The target was coenzyme PQQ synthesis protein D (PqqD) from Bacillaceae.

Target sequence: MSLKCECAKNINIVEIDNEWIIMDTENFTVTKVNAIGAYILEEVRGQRELEDIICNIADNYDVDLNTARSDVLIFLEELKGIGLIKNGRA

Starting antibody Fv, numbered sequentially along each chain: VH: EVQLQQSGAELVRAGSSVKMSCKASGYTSDGQRMNWVKQRPGQGLEWIGYIIPNNDETKYNEKFKGKTTLTVDKSSSTAYMQLRSLTSEDSAVYFCARLEYDFYTPPTEYWGQGTTLTVSS VL: DISMTQGTSSLSARLGDRVTISCRASQDINKWLNWYQQKPDGTVSLLIYYGSSLASGVPSRFSGSGSGTDYSLTISTLEQEDIATYFCQQTLSSIRTFGGGTKLEIK

Predicted structure:
């Protein structure tokens, strides 16, 4: 399945002391994420296919694909809820 | 807490086969990969491959295809590695290792204590 | 295969020193790099994952940095228990590869 997501514009991702801060300079919000979350957001910003992101997480964290998919999809819904992501064009 | 207990040291003749074990205890997921790693004396670490306990899916480093077979017995939570056609190059310490994944917390990776294999000529 | 090179195989330092261990990949690995510690008794543990993130329970004196092909592990204030051999490992490829290791000793 191919699901396209699109980042909100004017997003900056900054690593400070092993934490990742996402600054939305248009809506003036600040969101803290972990390493996996930062990776996902960077890949979405780079318009990488969602299935590739899921596969890479499964490989890099030694976890089965279904678990990785579930975690990624749940996380993306959280980001949509706070306006950092929206459904994109295919 | 997850613990990985490996079988004891082995002394075997060149040309024979050996099968060593790695028993997981504590709370673990069947979907996590069990990795195997080789360390020759005074040398670094070499990744051999993994097996996924819930479906027996394996992946091997090309150097170890034909040399190794990875299996698992889910009923005893025990992973096995068989090495065949042993030579002195196979003398090493062999580790099993398993990363404990959780999306929202930092991971922990558990390693067994290692199994020393000595291959005699 | 992606080769990993640790340029220093042995390093001596005093207690309290700042120590840096380097690792270079044969290609860009996009921060998919782990650091491992192997104690003298053979015990191996994960210190750093994804280039700079601390694994669970790892003291904050350890840090990882780098991008692209070049990565470093830093111990801000060396302690006796940090005597060990340190290995980098790339996780970009499902075929994992390790660096050759850097043995850290106390002067």
């Amino acid at each position: 399945m191919s699901l396209k997501c699109e980042c909100a514009k004017n997003i900056n991702i900054v690593e400070i002391d092993n934490e990742w801060i996402i600054m939305d300079t248009e809506n003036f919000t600040v969101t803290k994420v972990n390493a996996i979350g930062a990776y996902i957001l960077e890949e979405v910003r780079g318009q990488r296919e969602l299935e590739d992101i899921i596969c890479n997480i499964a490989d890099n964290y030694d976890v089965d694909l279904n678990t990785a998919r579930s975690d990624v999809l749940i996380f993306l819904e959280e980001l949509k809820g706070i306006g950092l992501i929206k459904n994109g064009r295919a | 807490e997850v613990q990985l207990q490996q079988s004891g040291a082995e002394l075997v003749r060149a040309g024979s086969s050996v099968k060593m074990s790695c028993k997981a205890s504590g709370y673990t997921s069947d979907g996590q990969r069990m990795n195997w790693v080789k360390q020759r004396p005074g040398q670094g670490l070499e990744w051999i491959g993994y097996i996924i306990p819930n479906n027996d899916e394996t992946k091997y480093n090309e150097k170890f295809k034909g040399k190794t077979t990875l299996t698992v017995d889910k009923s005893s939570s025990t992973a096995y590695m068989q090495l065949r056609s042993l030579t002195s190059e196979d003398s090493a310490v062999y580790f099993c290792a398993r990363l404990e994944y959780d999306f929202y917390t930092p991971p922990t990776e558990y390693w067994g204590q290692g199994t020393t294999l000595t291959v005699s000529s | 295969d992606i080769s990993m090179t640790q340029g220093t195989s042995s390093l001596s330092a005093r207690l309290g020193d700042r120590v840096t261990i380097s690792c270079r990949a044969s290609q860009d690995i996009n921060k998919w790099l782990n650091w491992y510690q192997q104690k003298p008794d053979g015990t191996v543990s994960l210190l750093i994952y994804y280039g700079s993130s601390l694994a669970s329970g790892v003291p904050s004196r350890f840090s990882g940095s780098g991008s692209g092909t070049d990565y470093s592990l830093t111990i801000s204030t060396l302690e006796q228990e940090d005597i060990a051999t340190y290995f980098c490992q790339q996780t970009l490829s499902s075929i994992r590869t390790f660096g050759g290791g850097t043995k850290l000793e106390i002067k």

All structures, and all verdicts on whether binding rose, fell or held, were computed rather than measured.

## Design 1

Light-chain L92Q was predicted to outperform the starting antibody and became the current lead. In CDR-L3, leucine and glutamine alike only grazed target Asn60. Elsewhere, heavy-chain Arg33 packed against target Asp59 and light-chain Arg96 gained a salt bridge to it, while light-chain Tyr50 left target Ala35. Any benefit was probably indirect.

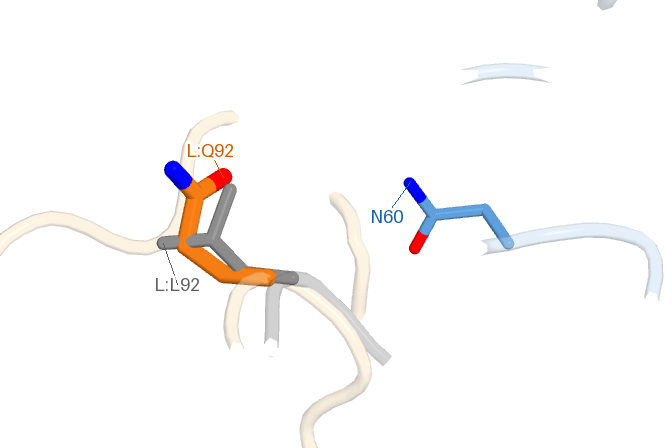
Light-chain L92Q beside target Asn60, with the old side chain gray, the new one orange and target residues blue. The close-ups each come from a single predicted structure, whose polar contacts are dashed; some don't hold up in repeat predictions, and the text doesn't count them.

## Design 2

Heavy-chain F103D appeared strongly unfavorable to predicted binding and was dropped. This CDR-H3 phenylalanine had rested against target Ile36, Ile40, Asp71 and Phe75, with its backbone hydrogen-bonded to target Asn34. The variant could not be docked reliably. A carboxylate would plausibly suit this largely hydrophobic site poorly, especially beside another aspartate.

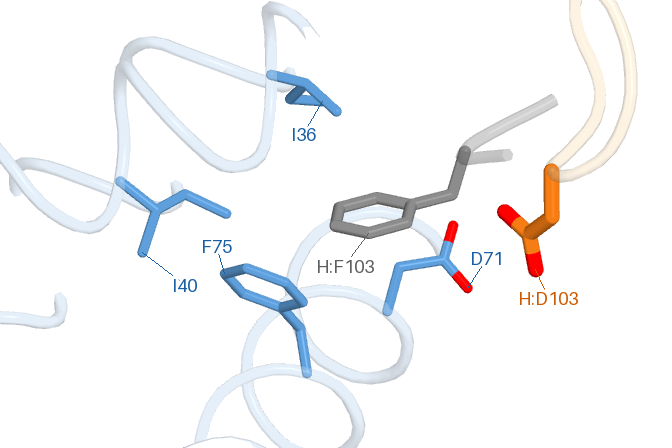
Heavy-chain F103D, laid onto the earlier design's pose, with target Ile36, Ile40, Asp71 and Phe75.

## Design 3

With light-chain Y50V, S53V and S93D, recognition was expected to deteriorate, and the current lead stayed. In CDR-L2, Tyr50 had packed against target Tyr39, whereas Val50 merely brushed target Tyr61. Position 53 remained marginal, and CDR-L3 Asp93 lost serine's faint contact with target Asp59. Light-chain Ser52 also lost its hydrogen bond to target Glu15. Lost aromatic packing or charge repulsion could have contributed, but the effects were not separable.

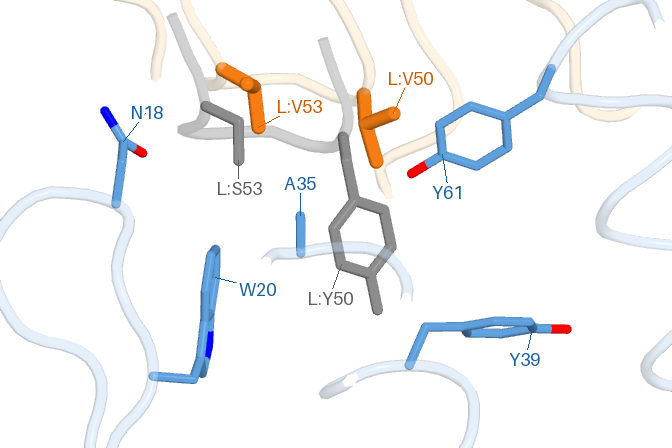
Light-chain S53V and Y50V with target Asn18, Trp20, Ala35, Tyr39 and Tyr61.

## Design 4

Light-chain K31R with S52G was a predicted improvement and became the current lead. In CDR-L1, Arg31 kept lysine's salt bridge to target Glu15 and added packing against target Trp20, which light-chain Tyr50 now met too. Gly52 gave up serine's hydrogen bond to Glu15. A flat guanidinium group suits an aromatic neighbor, although this pair could not apportion the credit.

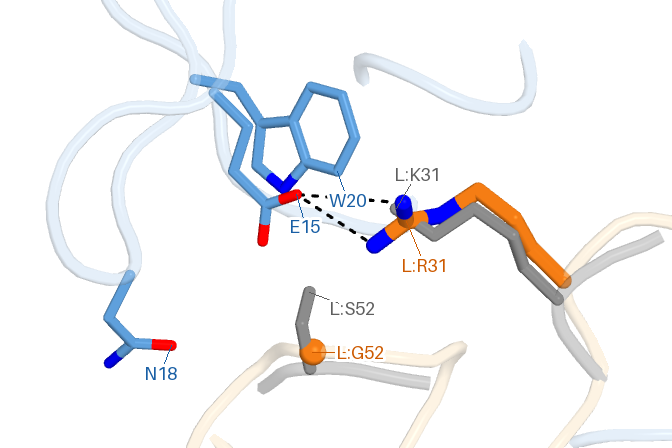
Light-chain K31R and S52G with target Glu15, Asn18 and Trp20.

## Design 5

Light-chain S53R fell far short of the current lead in predicted binding. Serine had lightly touched target Asn18, Trp20 and Ala35, and arginine pressed against the latter two. However, light-chain Arg31 lost its packing with Trp20, and heavy-chain Arg33 and light-chain Arg96 lost theirs with target Asp59. The longer side chain may have displaced more useful contacts.

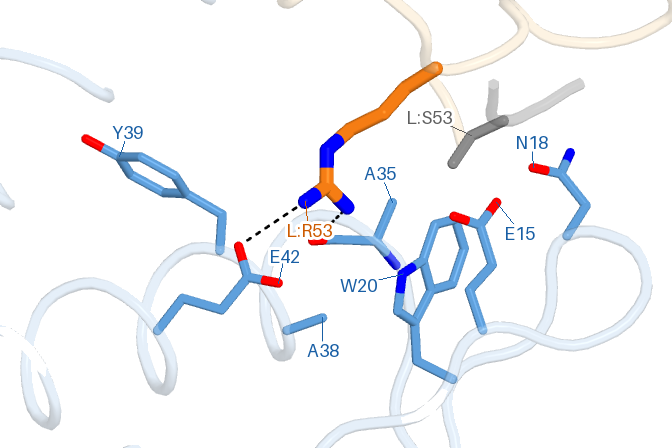
Light-chain S53R with target Glu15, Asn18, Trp20, Ala35, Ala38, Tyr39 and Glu42.

## Design 6

Heavy-chain N35Y with light-chain S53L seemed highly detrimental to modelled binding and was set aside. Asn35 in CDR-H1 had hydrogen-bonded to target Asp62, which tyrosine scarcely reached. Leu53 packed against target Asn18 and Trp20, but light-chain Tyr50 left target Tyr39 and light-chain Arg96 lost packing with target Asp59. Either the missing hydrogen bond or the added bulk could have been responsible.

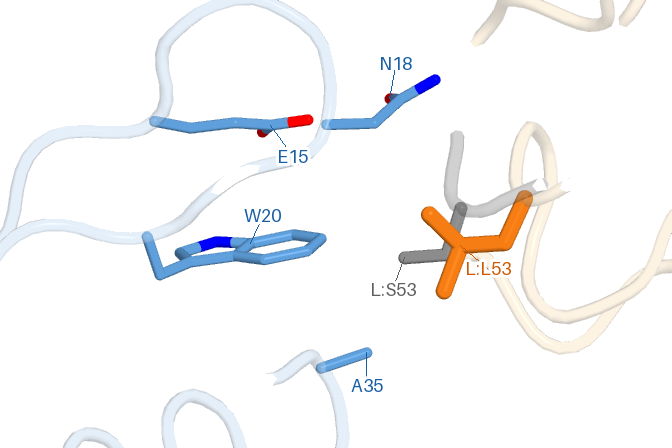
Light-chain S53L with target Glu15, Asn18, Trp20 and Ala35.

## Design 7

Combining heavy-chain Y104A with light-chain Y50F and S53V was expected to weaken recognition, so none was kept. Ala104 in CDR-H3 lost tyrosine's hydrogen bond to target Glu78. Phe50 retained only a trace of tyrosine's packing with target Trp20, Ala35 and Tyr39. Val53 settled against Trp20 while light-chain Arg31 left it, again suggesting competition for that ring, though no substitution was isolated.

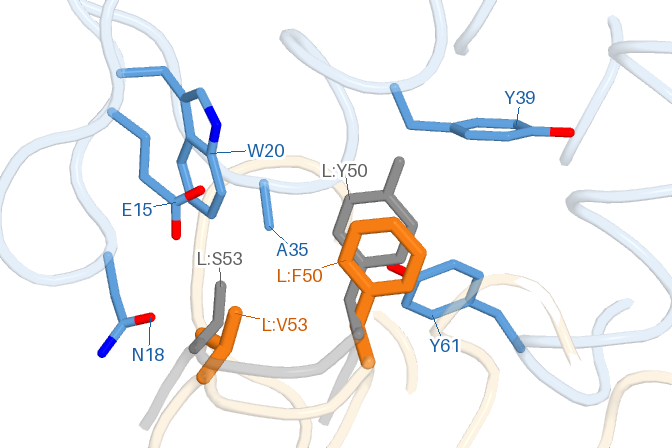
Light-chain Y50F and S53V with target Glu15, Asn18, Trp20, Ala35, Tyr39 and Tyr61.

## Design 8

Light-chain L54I was neither a gain nor a loss in predicted binding and was not adopted. Leucine in CDR-L2 had skimmed target Asn18, whereas isoleucine packed against it and made a backbone hydrogen bond. Heavy-chain Gln32 meanwhile lost packing with target Val63, so the changes may have offset each other.

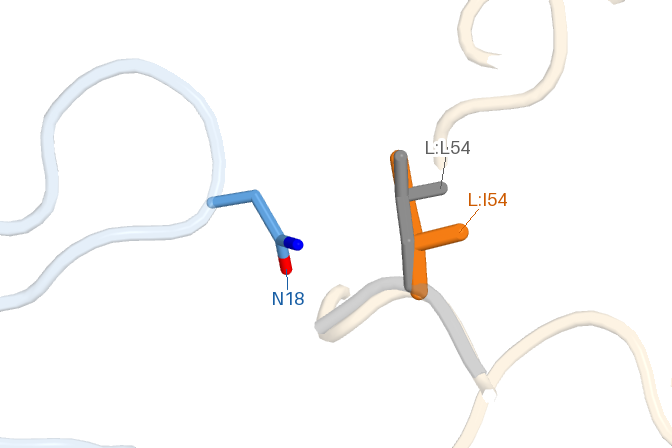
Light-chain L54I with target Asn18.

## Design 9

The light-chain reversion R31K was predicted to underperform the current lead, and arginine stayed. Lysine preserved the salt bridge to target Glu15, but neither it nor light-chain Tyr50 packed against target Trp20. A new backbone hydrogen bond from light-chain Gly52 to target Asn18 did not compensate. Arginine thus seemed to offer aromatic packing beyond its charge.

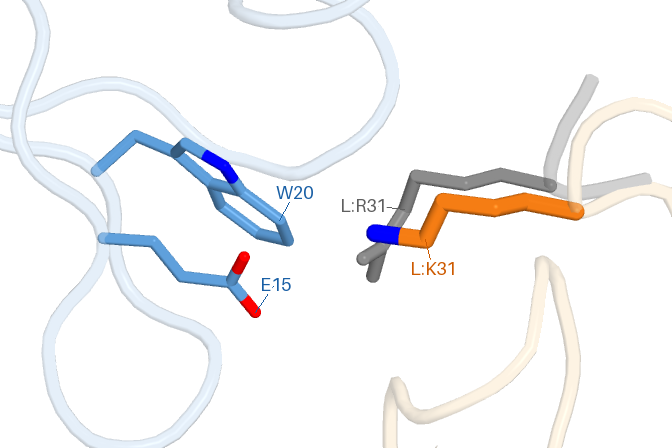
Light-chain R31K with target Glu15 and Trp20.

## Design 10

Reverting through light-chain Q92L appeared unfavorable to computed binding, and glutamine was retained. Both residues lay at the fringe of target Asn60, with leucine also grazing target Asp59. Light-chain Arg31 and Arg96 lost packing with target Trp20 and Asp59, respectively. The preference agreed with Design 1, but direct contacts did not explain it.

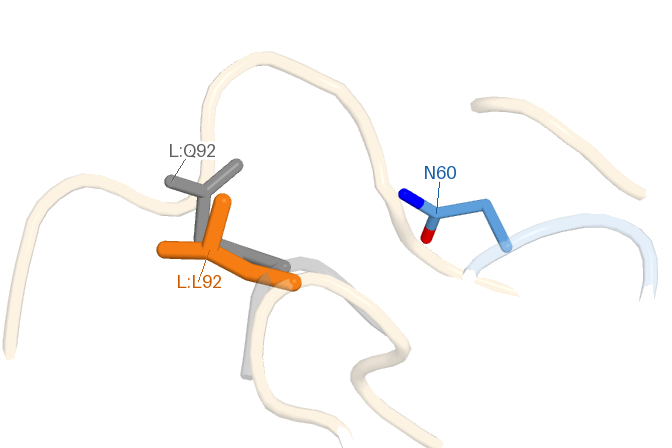
Light-chain Q92L with target Asn60.

## Design 11

With heavy-chain D102S, recognition was expected to improve, and this design became the current lead. Aspartate in CDR-H3 had no persistent partner, whereas Ser102 made hydrogen bonds involving backbone atoms with target Asn34 and Tyr61. Heavy-chain Ile52 and Asn54 engaged target Asp64, and heavy-chain Arg33 bonded to the target Ala58 backbone, although heavy-chain Tyr101 lost packing with target Thr67 and Asp71. Removing a charge near an acidic surface may have helped the loop settle in this background.

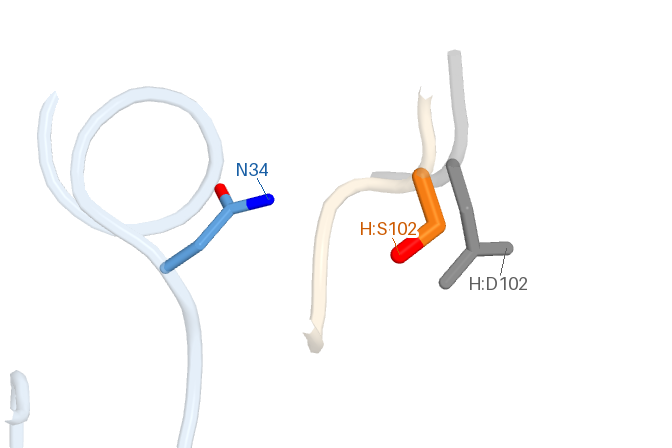
Heavy-chain D102S with target Asn34, the old binder laid onto the new pose.

## Design 12

Heavy-chain G31Y and P107F with light-chain Y50V were a large predicted step backward and were discarded. Tyr31 in CDR-H1 lost glycine's backbone hydrogen bond to target Asp64, and heavy-chain Asn54 lost its bond there too. Phe107 in CDR-H3 packed against target Ile36 and Tyr61, where proline had only brushed Tyr61. Val50 exchanged target Ile36 and Tyr39 for Tyr61. Crowding around Tyr61 or disruption at Asp64 could each have been costly.

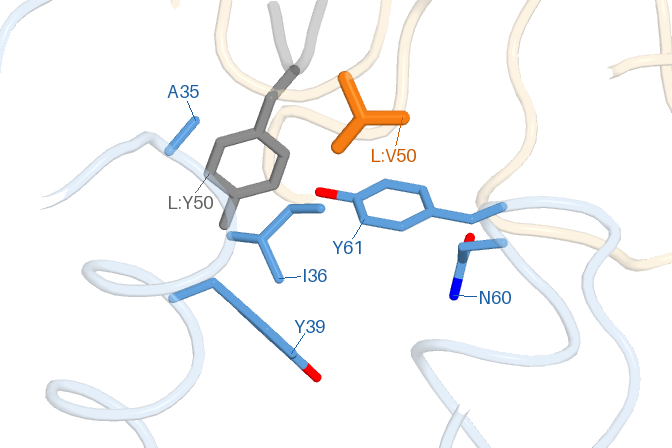
Light-chain Y50V with target Ala35, Ile36, Tyr39, Asn60 and Tyr61.

## Design 13

Heavy-chain S102D with light-chain W32N and G52S was predicted to surpass the current lead and replaced it. In CDR-L1, Trp32 had lain against target Ile36, Tyr39 and Asn60, while Asn32 met only Asn60 but added a hydrogen bond. Asp102 kept the backbone bond to target Asn34 and lost the bond to target Tyr61, and Ser52 just reached target Asn18. Heavy-chain Tyr101 and Phe103 gained packing with target Ile36 and Gly37, respectively, though Phe103 left target Ile57 and Tyr61. Two substitutions restored starting residues, making W32N a plausible but unisolated source of the gain.

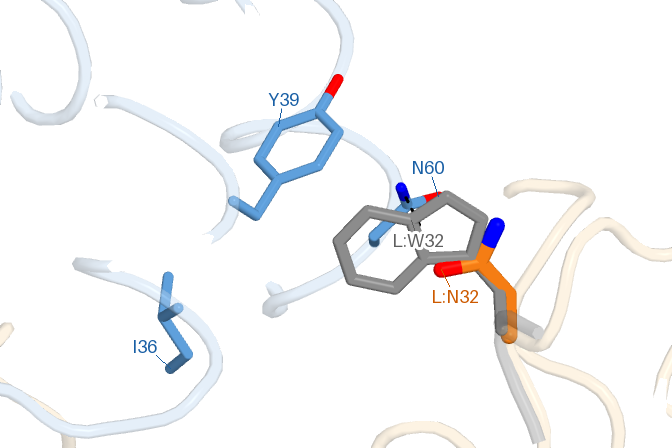
Light-chain W32N with target Ile36, Tyr39 and Asn60.

## Design 14

Heavy-chain N54Y seemed inconsequential for predicted binding and was not kept. Asparagine in CDR-H2 had hydrogen-bonded to target Asp64, while tyrosine only skimmed Asp64 and target Asn66. Light-chain Tyr49 gained a bond to the target Ala35 backbone. The lost bond was apparently dispensable or offset.

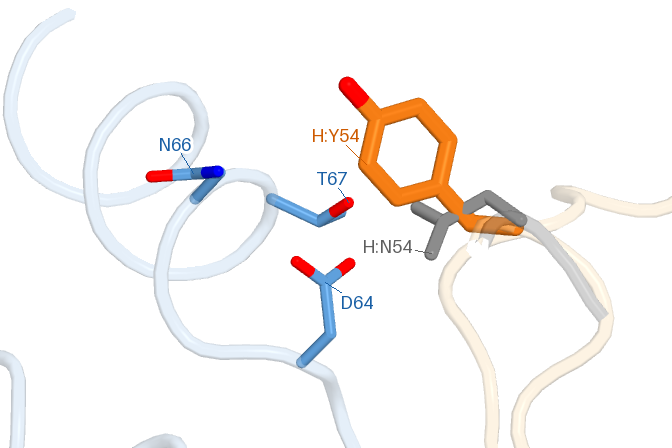
Heavy-chain N54Y with target Asp64, Asn66 and Thr67.

## Design 15

Under heavy-chain F103I, recognition was expected to deteriorate sharply, and phenylalanine stayed. Isoleucine preserved the backbone hydrogen bond to target Asn34 and packing with target Ile36, Ile40, Asp71 and Phe75, but no longer reached target Gly37 or Val72. Together with F103D, this suggested that the site between the helices needed the ring's size and shape as well as hydrophobicity.

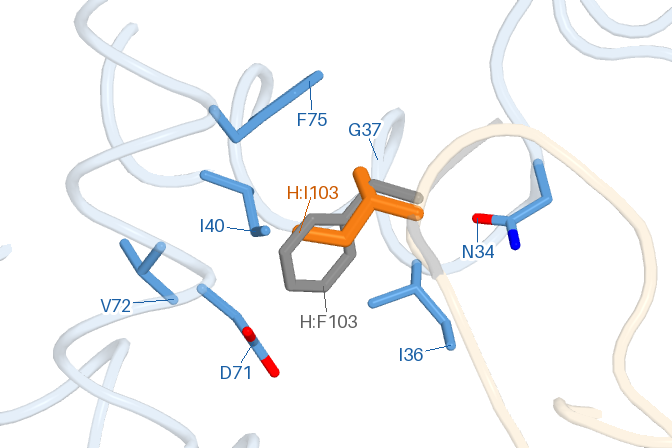
Heavy-chain F103I with target Asn34, Ile36, Gly37, Ile40, Asp71, Val72 and Phe75.

## Design 16

Heavy-chain S29N brought neither gain nor loss in computed binding, leaving the current lead in place. Serine in CDR-H1 had glanced off target Thr67, and asparagine made similarly slight contact with Thr67 and target Asp71. This edge position seemed to accept either small polar residue.

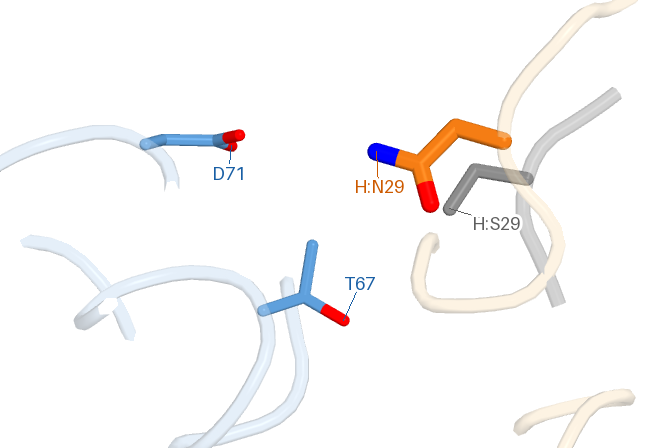
Heavy-chain S29N with target Thr67 and Asp71.

## Design 17

Heavy-chain Y101F was predicted to roughly match the current lead and was not carried forward. Phenylalanine kept the CDR-H3 packing with target Ile36, Tyr61 and Val63 and added target Ile57, while losing the hydrogen bond to target Asp71. Light-chain Tyr49 gained a bond to the target Ala35 backbone. The hydroxyl appeared expendable when the ring remained.

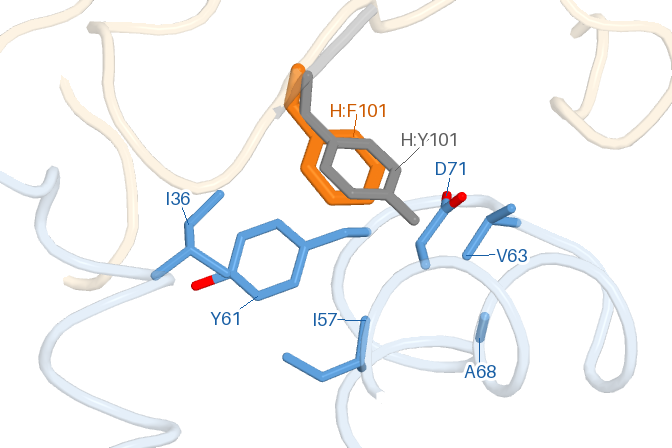
Heavy-chain Y101F with target Ile36, Ile57, Tyr61, Val63, Ala68 and Asp71.

## Design 18

Heavy-chain Y104E appeared very unfavorable to predicted binding and was rejected. Tyrosine had packed against target Val33 and Phe75 and hydrogen-bonded to target Glu78, whereas glutamate only grazed target Asn34. Heavy-chain contacts with target Asp62 and Asp64 were also lost, although light-chain Arg31 regained target Glu15 and Trp20. As with alanine, the ring and hydroxyl were missing, and repulsion from Glu78 may have added to the cost.

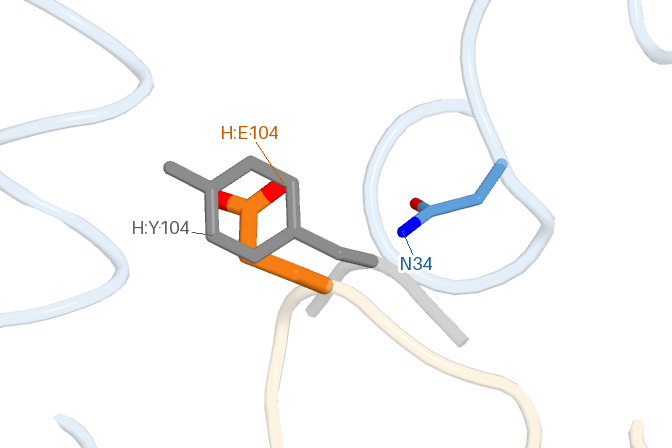
Heavy-chain Y104E with target Asn34, the old binder laid onto the new pose.

## The final design

Design 13 was the best overall, with a confidently modelled interface and far better predicted binding than the start. Its net substitutions were light-chain K31R, W32N and L92Q.

Final sequence: VH: EVQLQQSGAELVRAGSSVKMSCKASGYTSDGQRMNWVKQRPGQGLEWIGYIIPNNDETKYNEKFKGKTTLTVDKSSSTAYMQLRSLTSEDSAVYFCARLEYDFYTPPTEYWGQGTTLTVSS VL: DISMTQGTSSLSARLGDRVTISCRASQDINRNLNWYQQKPDGTVSLLIYYGSSLASGVPSRFSGSGSGTDYSLTISTLEQEDIATYFCQQTQSSIRTFGGGTKLEIK

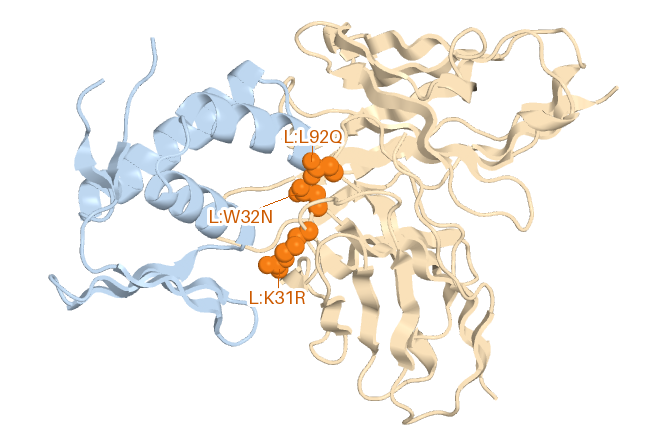
The final complex, with the target pale blue, the binder pale orange and side chains that differ from the start as orange spheres.

## What the predictions favored

The predictions favored aromatic side chains in CDR-H3. Heavy-chain Phe103 filled the site around target Ile36, Ile40, Val72 and Phe75, and heavy-chain Tyr104 covered target Val33 and Phe75 while bonding to Glu78. Heavy-chain position 101 accepted tyrosine or phenylalanine against target Tyr61 and Val63.

The acidic target stretch from Asp59 to Asp64 was met by positive charges and hydrogen bonds, from heavy-chain Gly31, Gln32, Arg33 and Asn35 and light-chain Asn32 and Arg96. The two arginines were never varied, so their importance was inferred from contacts alone. Light-chain Arg31 and Gln92 were each preferred in single reversions, although neither made a firm contact in the final model.

The predictions argued against acidic residues at heavy-chain 103 or 104, isoleucine at heavy-chain 103, and enlarging light-chain Ser53, most clearly to arginine. Replacing light-chain Tyr50 or putting tyrosine at heavy-chain 31 or 35 also fared poorly, though only in combinations. Added contacts were no guarantee of better predicted binding, especially when established ones were lost.